# Mutational analysis of a minibinder against a MarR-type protein

The target was an HTH marR-type domain-containing protein from Amedibacterium intestinale, possibly a single domain of it. Its largely helical site combined hydrophobic surfaces near both ends of the chain with charged residues and exposed backbone.

Target sequence: MLTNVEEMLKACMYIRKVYVNEFYSYFKEENYSPNEIDILLFLHNNPNINTSMQLCVCLNVSKTLVSRSIDSLIKKKLLISKKDEKDKRIQHLLLTKESNTIIKKIVSLKDKINEEIFKDISPEEFEQTEKTLNKIRSCLDKKIRRDAL

Starting 64-residue minibinder: MKKKEIIEEIKEFAKELLEQEGDAAKPLGSEIFKLLIYFDDDDDRFTRIIKKIIDIFLEIVKNQ

In silico complex, binder last:
Amino acid sequence: MLTNVEEMLKACMYIRKVYVNEFYSYFKEENYSPNEIDILLFLHNNPNINTSMQLCVCLNVSKTLVSRSIDSLIKKKLLISKKDEKDKRIQHLLLTKESNTIIKKIVSLKDKINEEIFKDISPEEFEQTEKTLNKIRSCLDKKIRRDAL
Amino acid sequence: MKKKEIIEEIKEFAKELLEQEGDAAKPLGSEIFKLLIYFDDDDDRFTRIIKKIIDIFLEIVKNQ
Repeated sequence: MLTNVEEMLKACMYIRKVYVNEFYSYFKEENYSPNEIDILLFLHNNPNINTSMQLCVCLNVSKTLVSRSIDSLIKKKLLISKKDEKDKRIQHLLLTKESNTIIKKIVSLKDKINEEIFKDISPEEFEQTEKTLNKIRSCLDKKIRRDAL
Repeated sequence: MKKKEIIEEIKEFAKELLEQEGDAAKPLGSEIFKLLIYFDDDDDRFTRIIKKIIDIFLEIVKNQ
């Protein structure tokens, strides 16, 4: 049974949907689609996961939409494509230096969204939550260690 | 440095989920990658909590 996995999936989807709605509104006026933003950040954070197929799988996006987003980002000079040396059917996607500006904007917007969403939660409450999670992890580690012996 | 280690463990968990069969495993793997777009190497307090929650769930699922 994967009940914990299913509940985690629902929670992840809920959290992400909040951020996507805010990002879509902001970057629509900058002429970026949500998929273009997702691809830029994904490649920034995962430079070794850089093929079109890997983007489709990891981001759960159709081949058609990924291809259109890649073409748009190349036209904006934010991506380049290089063929794999061994299999010319494989193209590796690399961020350009010009992408640094938009990536900084995305990060700055994420920070502003976090501050607004969680304005009624004090830093002390966040700190205590983190301490409690650390204790929970430690309890789990002790149990696992004991069972392994 | 330790924050990068936690995020890399979460990414390995997501990759393992993407390779599994089932109604929820592959979708969860993808949603973790999508969520990490916004919470990767940032050191803000919310990001640290999300990473820790994912890390705890990973240990629970692995030990079922």

Binder helix 2 lay against target Val5, Leu9, Arg16, Leu41 and Phe42, while helix 3 followed the target from Phe126 to Ile144. Helix 1 reached target Asn45, Asn46, Val57 and Cys58. All structures and binding changes were computed, not measured. Each variant was made from, and compared with, the best design so far, termed the baseline. All mutations were in the binder.

## 1. Lysine 34 to tyrosine

Binder Lys34 rested against target Arg16 and Leu59 and hydrogen-bonded to the Leu59 backbone, with its positive charge close to the arginine's. Tyrosine, compared with the starting design, was predicted to reduce affinity and was not kept.

The ring touched both residues and hydrogen-bonded to target Asp38, but the backbone bond disappeared, as did that from binder Lys11 to target Asn45. These losses may have outweighed the relief of charge repulsion.

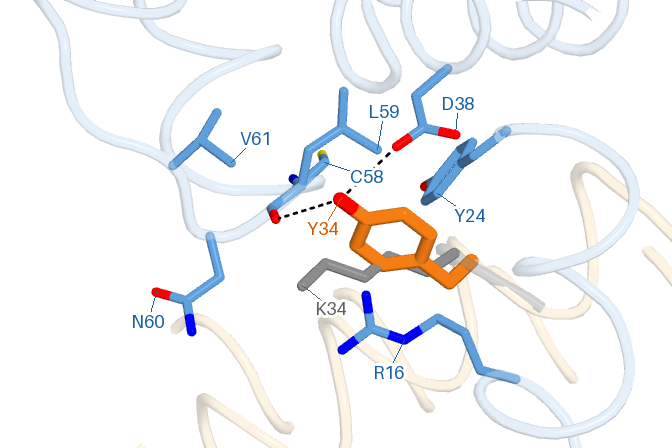
Lysine 34 (gray) to tyrosine (orange), with target residues in blue, including Arg16, Asp38 and Leu59. Each close-up shows one of several predicted models, with close polar atoms joined by dashes; some don't hold up in repeat predictions, and the text doesn't count them.

## 2. Alanine 24 to leucine and isoleucine 54 to alanine

Binder Ala24 only grazed target Val5, Glu6 and Leu9, and binder Ile54 lay at the edge of target Met8. The computed binding call was an improvement, and the pair entered the baseline.

Neither new residue held a steady target contact, so local interactions did not explain the gain. Elsewhere, binder Glu31 and Tyr38 gained hydrogen bonds to target Met13 and Asn114, respectively, while some contacts early in helix 2 were lost. The effect may have been indirect.

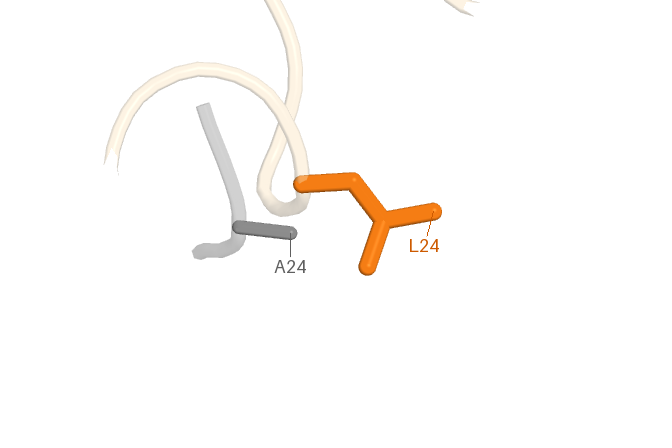
Alanine 24 to leucine, with the old binder overlaid on the new pose and no target residue near enough to draw.

## 3. Arginine 48 to tryptophan and isoleucine 49 to valine

In helix 3, Arg48 contacted target Glu130, and Ile49 lay against target Thr129, Glu130 and Leu133. In the model, the mutations appeared to leave the binder far worse at binding, and both were discarded.

The variant could not be placed reliably. Losing a positive charge beside the glutamate, adding a bulky ring or shortening the hydrophobic side chain could each have contributed.

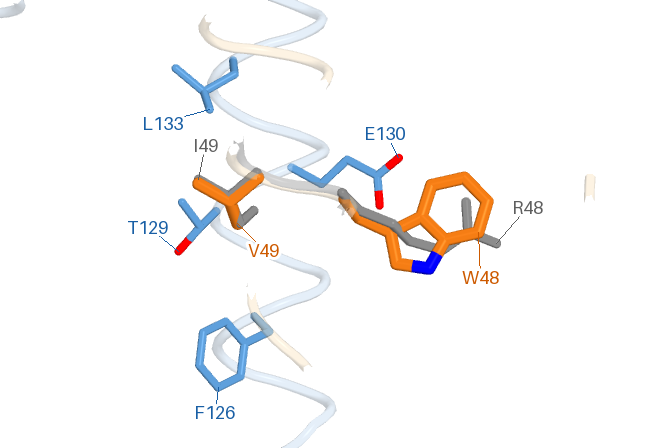
Arginine 48 to tryptophan and isoleucine 49 to valine, with target Phe126, Thr129, Glu130 and Leu133.

## 4. Lysine 34 to tyrosine, alongside Leu24 and Ala54

Binder Lys34 still sat beside the like-charged target Arg16 and bonded to the backbone of target Leu59. On this baseline, tyrosine was predicted to enhance affinity and was carried forward.

Unlike in variant 1, it removed the charge while retaining the backbone bond, which may explain the opposite outcomes. Binder Leu24 also gained contact with target Leu2 and Glu6, and binder Pro27 with target Leu9. The value of this mutation evidently depended on the surrounding sequence.

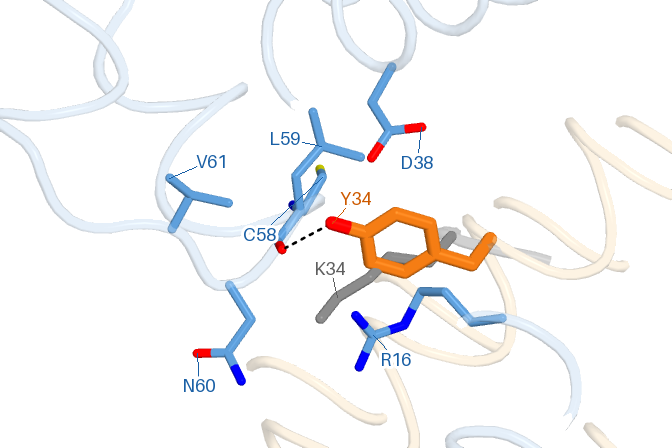
Lysine 34 to tyrosine, with target Arg16, Asp38 and Cys58 through Val61.

## 5. Leucine 28 to serine

Leu28, early in binder helix 2, nestled against target Val5 and Leu9. Computed binding with serine was greatly weakened relative to the baseline, so leucine stayed.

No dependable pose emerged. A small polar side chain probably could not cover this hydrophobic patch.

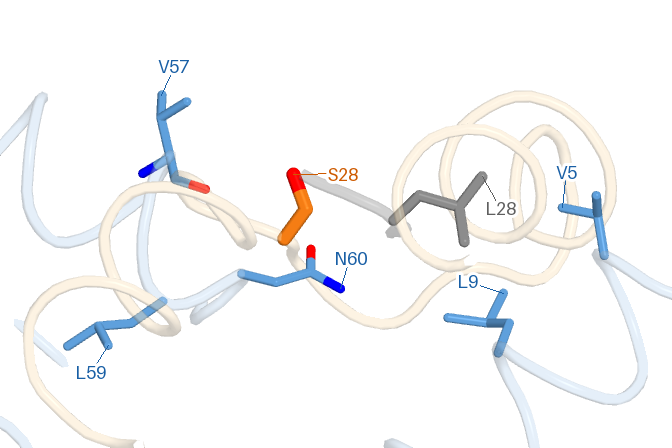
Leucine 28 to serine, overlaid on the earlier pose, with target residues including Val5 and Leu9.

## 6. Phenylalanine 57 to leucine and glutamate 59 to glutamine

In helix 3, Phe57 touched target Met8. Binder Glu59 formed a salt bridge with target Arg137 and contacted target Ile144, but lay near the target's negative Asp141. The modelled variant appeared no better or worse at binding, and the baseline stood.

Leucine reached target Val5 as well as Met8, suggesting that an aliphatic group could stand in for the ring. Glutamine made only marginal contact; losing the salt bridge may have been offset by losing the repulsion.

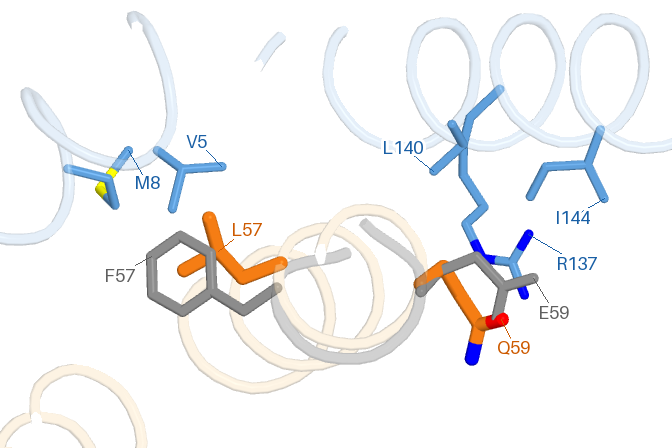
Phenylalanine 57 to leucine and glutamate 59 to glutamine, with target Val5, Met8, Arg137, Leu140 and Ile144.

## 7. Leucine 35 to tyrosine and isoleucine 60 to alanine

Leu35 in helix 2 brushed target Cys12, whereas Ile60 in helix 3 bridged target Met1, Val5 and Leu140. The pair was predicted to reduce affinity sharply and was dropped.

The binding position became uncertain. Alanine may have left a gap between the target's terminal helices, or tyrosine may have been too large for its site.

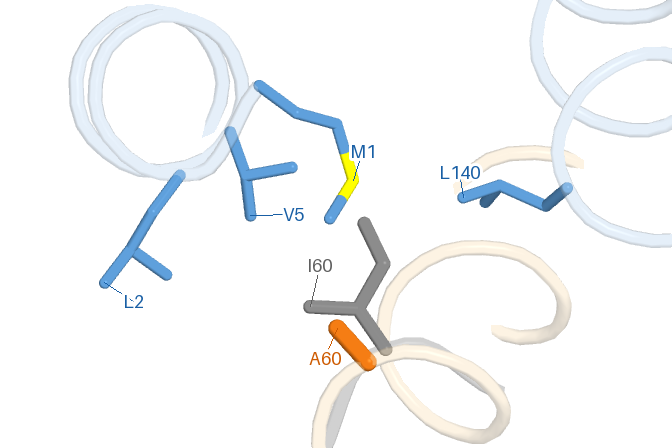
Isoleucine 60 to alanine, with target Met1, Leu2, Val5 and Leu140.

## 8. Leucine 28 to valine and isoleucine 49 to threonine

Binder Leu28 covered target Val5 and Leu9, and binder Ile49 now met target Phe126 and Thr129. Predicted binding weakened relative to the baseline, which was retained.

Valine reached only Leu9, and threonine scarcely met the target. Both mutations thinned the hydrophobic packing, so either could have been responsible.

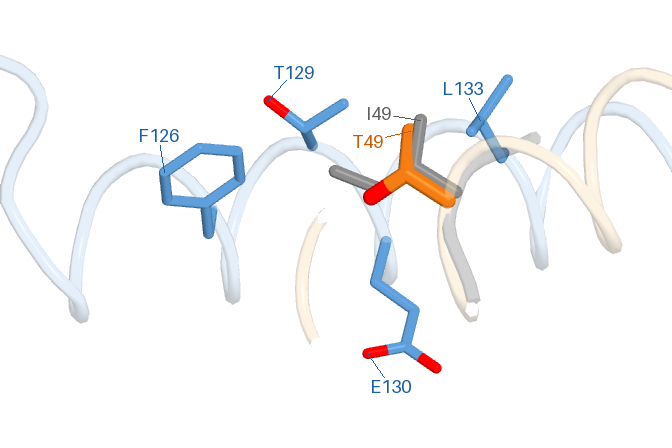
Isoleucine 49 to threonine, with target Phe126, Thr129, Glu130 and Leu133.

## 9. Leucine 36 to histidine and aspartate 42 to lysine

Leu36 in helix 2 skimmed target Asn45, while Asp42, in the following binder loop, had no stable contact in this baseline. In the model, the mutations left the binder better at binding, and both were adopted.

Histidine hydrogen-bonded to target Asn46, plausibly suiting this polar edge better than leucine. Lysine found no steady partner, although a longer-range effect of the charge reversal could not be excluded.

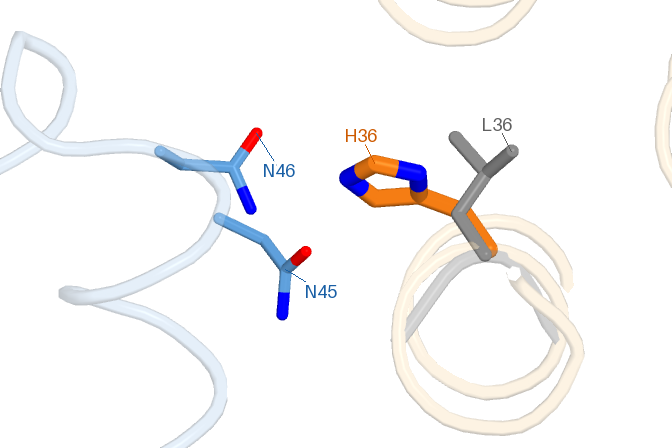
Leucine 36 to histidine, with target Asn45 and Asn46.

## 10. Glutamate 59 to leucine

Binder Glu59 still paired with target Arg137 and touched target Ile144, close to the target's Asp141. Leucine was predicted to leave affinity about the same and was not adopted.

It lay against target Arg137, Leu140 and Ile144. Hydrophobic contact and reduced repulsion may have compensated for the salt bridge, which also seemed dispensable in variant 6.

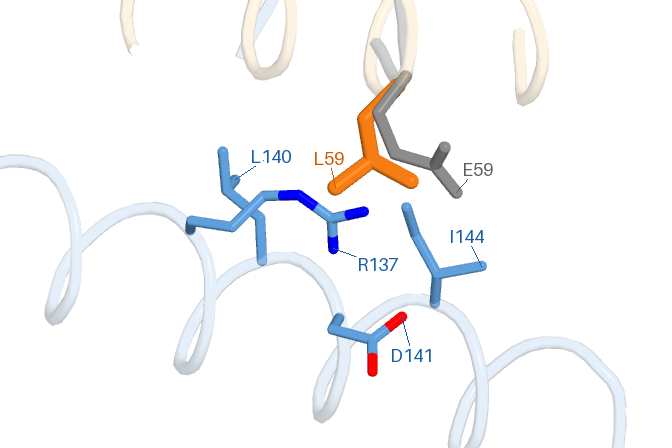
Glutamate 59 to leucine, with target Arg137, Leu140, Asp141 and Ile144.

## 11. Tyrosine 38 to valine

Tyr38, at the end of binder helix 2, sat among target Arg16, Tyr19, Phe23 and Leu41. Its side chain hydrogen-bonded to target Asp38 and its backbone to target Asn114. The computed call for valine was much weaker binding, so tyrosine remained.

The binder shifted, with valine against target Leu41 and Phe42, and helix 1 lost contacts. Valine presumably lacked the reach to fill the pocket, and it had no hydroxyl for the aspartate.

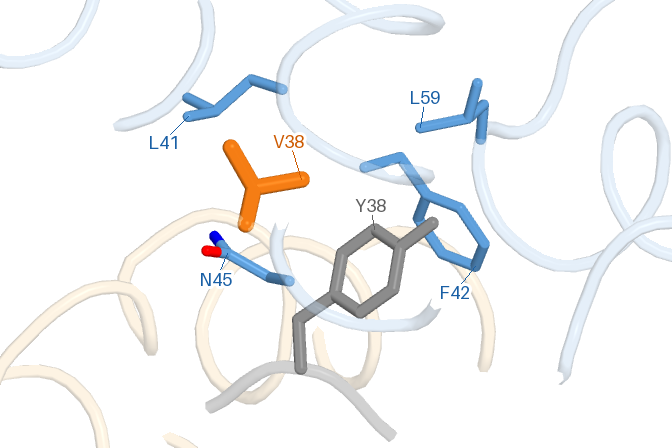
Tyrosine 38 to valine, with the old binder overlaid on the new pose beside target Leu41, Phe42, Asn45 and Leu59.

## 12. Serine 30 to arginine

Ser30 in binder helix 2 hydrogen-bonded to the backbone of target Cys58 and Asn60. Arginine appeared to leave the modelled binder far worse at binding and was rejected.

It touched both residues but bonded to neither, and binder Leu18 lost contact with target Cys58. This close approach to the target backbone probably suited a short hydroxyl-bearing side chain.

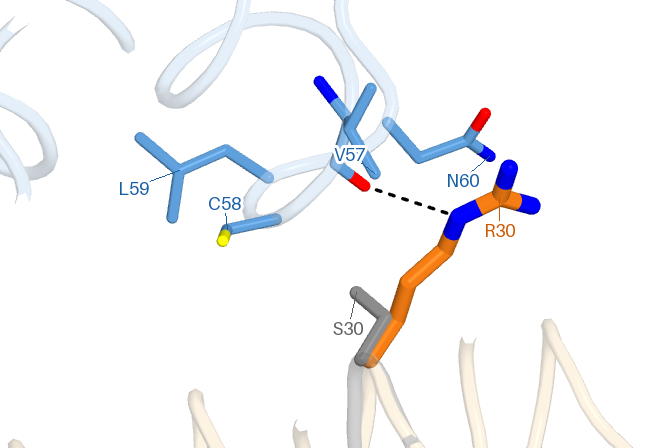
Serine 30 to arginine, with target Val57, Cys58, Leu59 and Asn60.

## 13. Proline 27 to glutamine and isoleucine 37 to asparagine

In helix 2, Pro27 touched target Leu9, and Ile37 rested on target Leu41, Phe42 and Asn45. The pair was predicted to reduce affinity, and the baseline was kept.

Glutamine still met Leu9. Asparagine stayed against Leu41 and Phe42 and hydrogen-bonded to target Asn45 and Asn46, but binder Ser30 and His36 lost their bonds to target Asn60 and Asn46, respectively. The new bonds may not have repaid these losses and the cost of placing an amide on a hydrophobic surface.

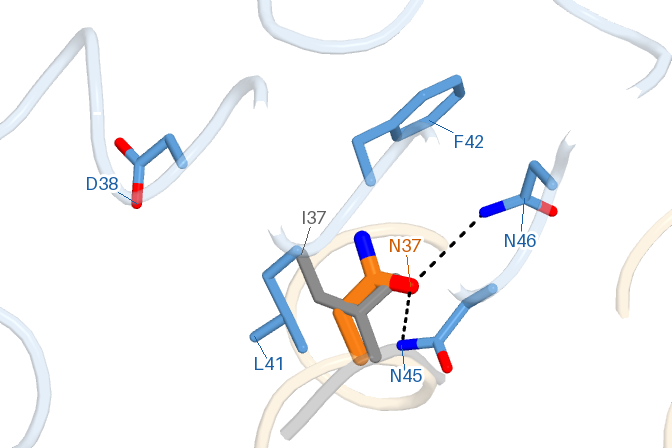
Isoleucine 37 to asparagine, with target Asp38, Leu41, Phe42, Asn45 and Asn46.

## 14. Leucine 28 to tryptophan

This mutation enlarged the binder side chain lying on target Val5 and Leu9. Computed binding fell far below the baseline, and the variant was set aside.

No trustworthy pose was obtained. The indole was probably too bulky, suggesting that hydrophobicity alone was insufficient here.

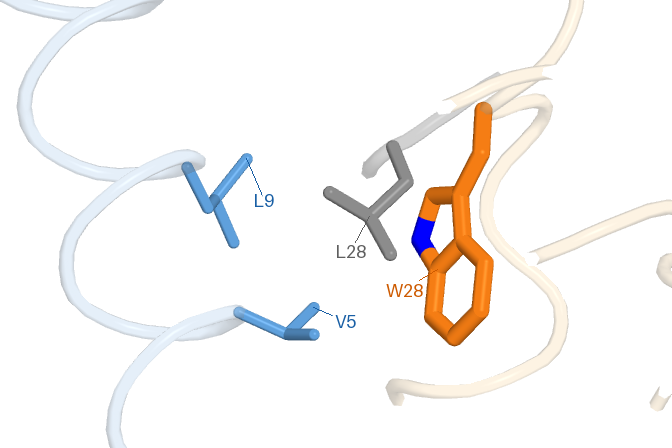
Leucine 28 to tryptophan, overlaid on the earlier pose, with target Val5 and Leu9.

## 15. Leucine 28 to arginine

Here a charged side chain replaced the same leucine against target Val5 and Leu9. In the model, the binder became far worse at binding, and leucine was again retained.

Arginine only grazed Val5, and the binder shifted, rearranging its helix 1 contacts. The nonpolar patch likely offered nothing to compensate for burying a charge.

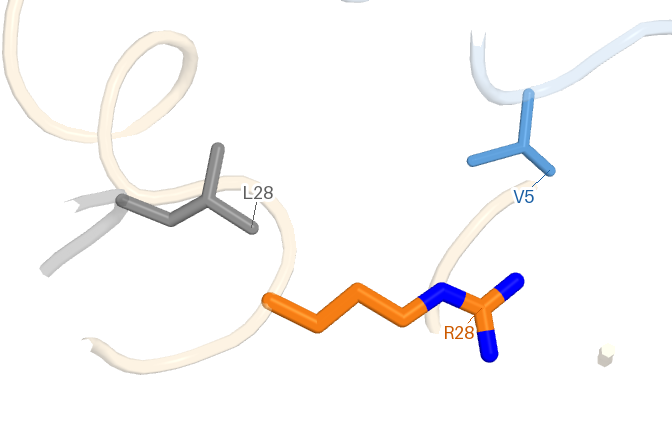
Leucine 28 to arginine, with the old binder overlaid on the new pose beside target Val5.

## 16. Tyrosine 38 to valine and isoleucine 53 to glutamine

Binder Tyr38 filled the pocket by target Tyr19 and Phe23 and bonded to target Asp38, while Ile53 in helix 3 touched target Leu133. The mutations were predicted to reduce affinity greatly and were not kept.

The complex could not be modelled with confidence. The valine was probably sufficient for a large loss, given variant 11, so the effect of glutamine remained unresolved.

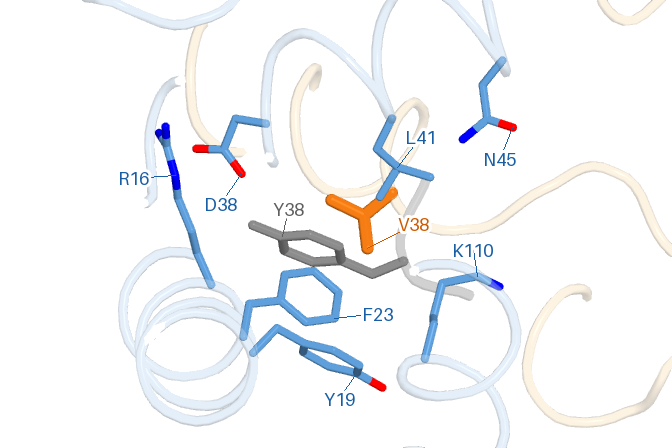
Tyrosine 38 to valine, with target residues including Arg16, Tyr19, Phe23, Asp38 and Leu41.

## 17. Isoleucine 37 to asparagine and arginine 45 to proline

Binder Ile37 contacted target Leu41, Phe42 and Asn45, and Arg45, at the start of helix 3, lay along target Pro123 and Phe126. Predicted binding was severely weakened relative to the baseline, which stayed unchanged.

Asparagine again bonded to Asn45, proline touched only Phe126, and binder Ser30 traded its bonds to target Cys58 and Asn60 for one to the target Val57 backbone. The larger loss than in variant 13 might reflect proline's shorter reach or rigid backbone, but neither mutation was tested alone.

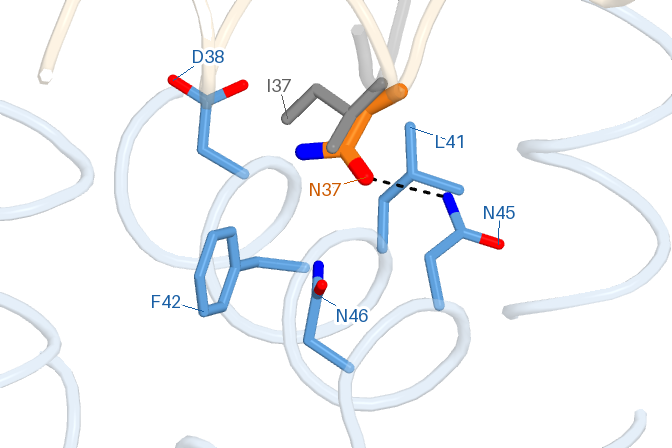
Isoleucine 37 to asparagine, shown with target Asp38, Leu41, Phe42, Asn45 and Asn46.

## Final design and interface preferences

Variant 9 was the best design, with a confidently modelled interface and far better predicted binding than the start. It carried alanine 24 to leucine, lysine 34 to tyrosine, leucine 36 to histidine, aspartate 42 to lysine and isoleucine 54 to alanine.

Final sequence: MKKKEIIEEIKEFAKELLEQEGDLAKPLGSEIFYLHIYFDDKDDRFTRIIKKIADIFLEIVKNQ

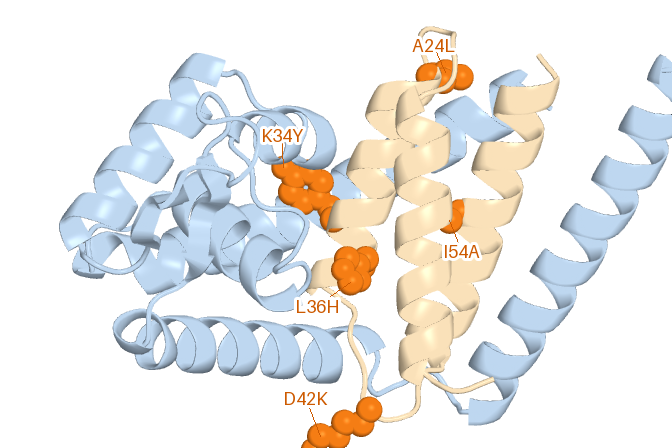
The final complex, with the target pale blue, the binder pale orange and side chains differing from the start as orange spheres.

The predictions most clearly favored preserving the core of binder helix 2: a medium-sized hydrophobic leucine at 28 against target Val5 and Leu9, a small serine at 30 bonding to the target backbone, and a tyrosine at 38 filling the pocket beside target Asp38. Tyrosine was favored at binder position 34 in the setting where the bond to target Leu59 survived.

Paired mutations gave less direct support for isoleucine at binder positions 37, 49 and 60, arginine at 45 and 48, and a hydrogen-bonding residue at 36. Position 59 tolerated glutamine or leucine, and position 57 accepted leucine within a pair.

The predictions disfavored small polar, charged or oversized residues at binder position 28, a long charged residue at 30 and a short one at 38. Variants that put polar side chains on the hydrophobic contacts at 37 and 49 also had weaker computed binding, even when new hydrogen bonds formed.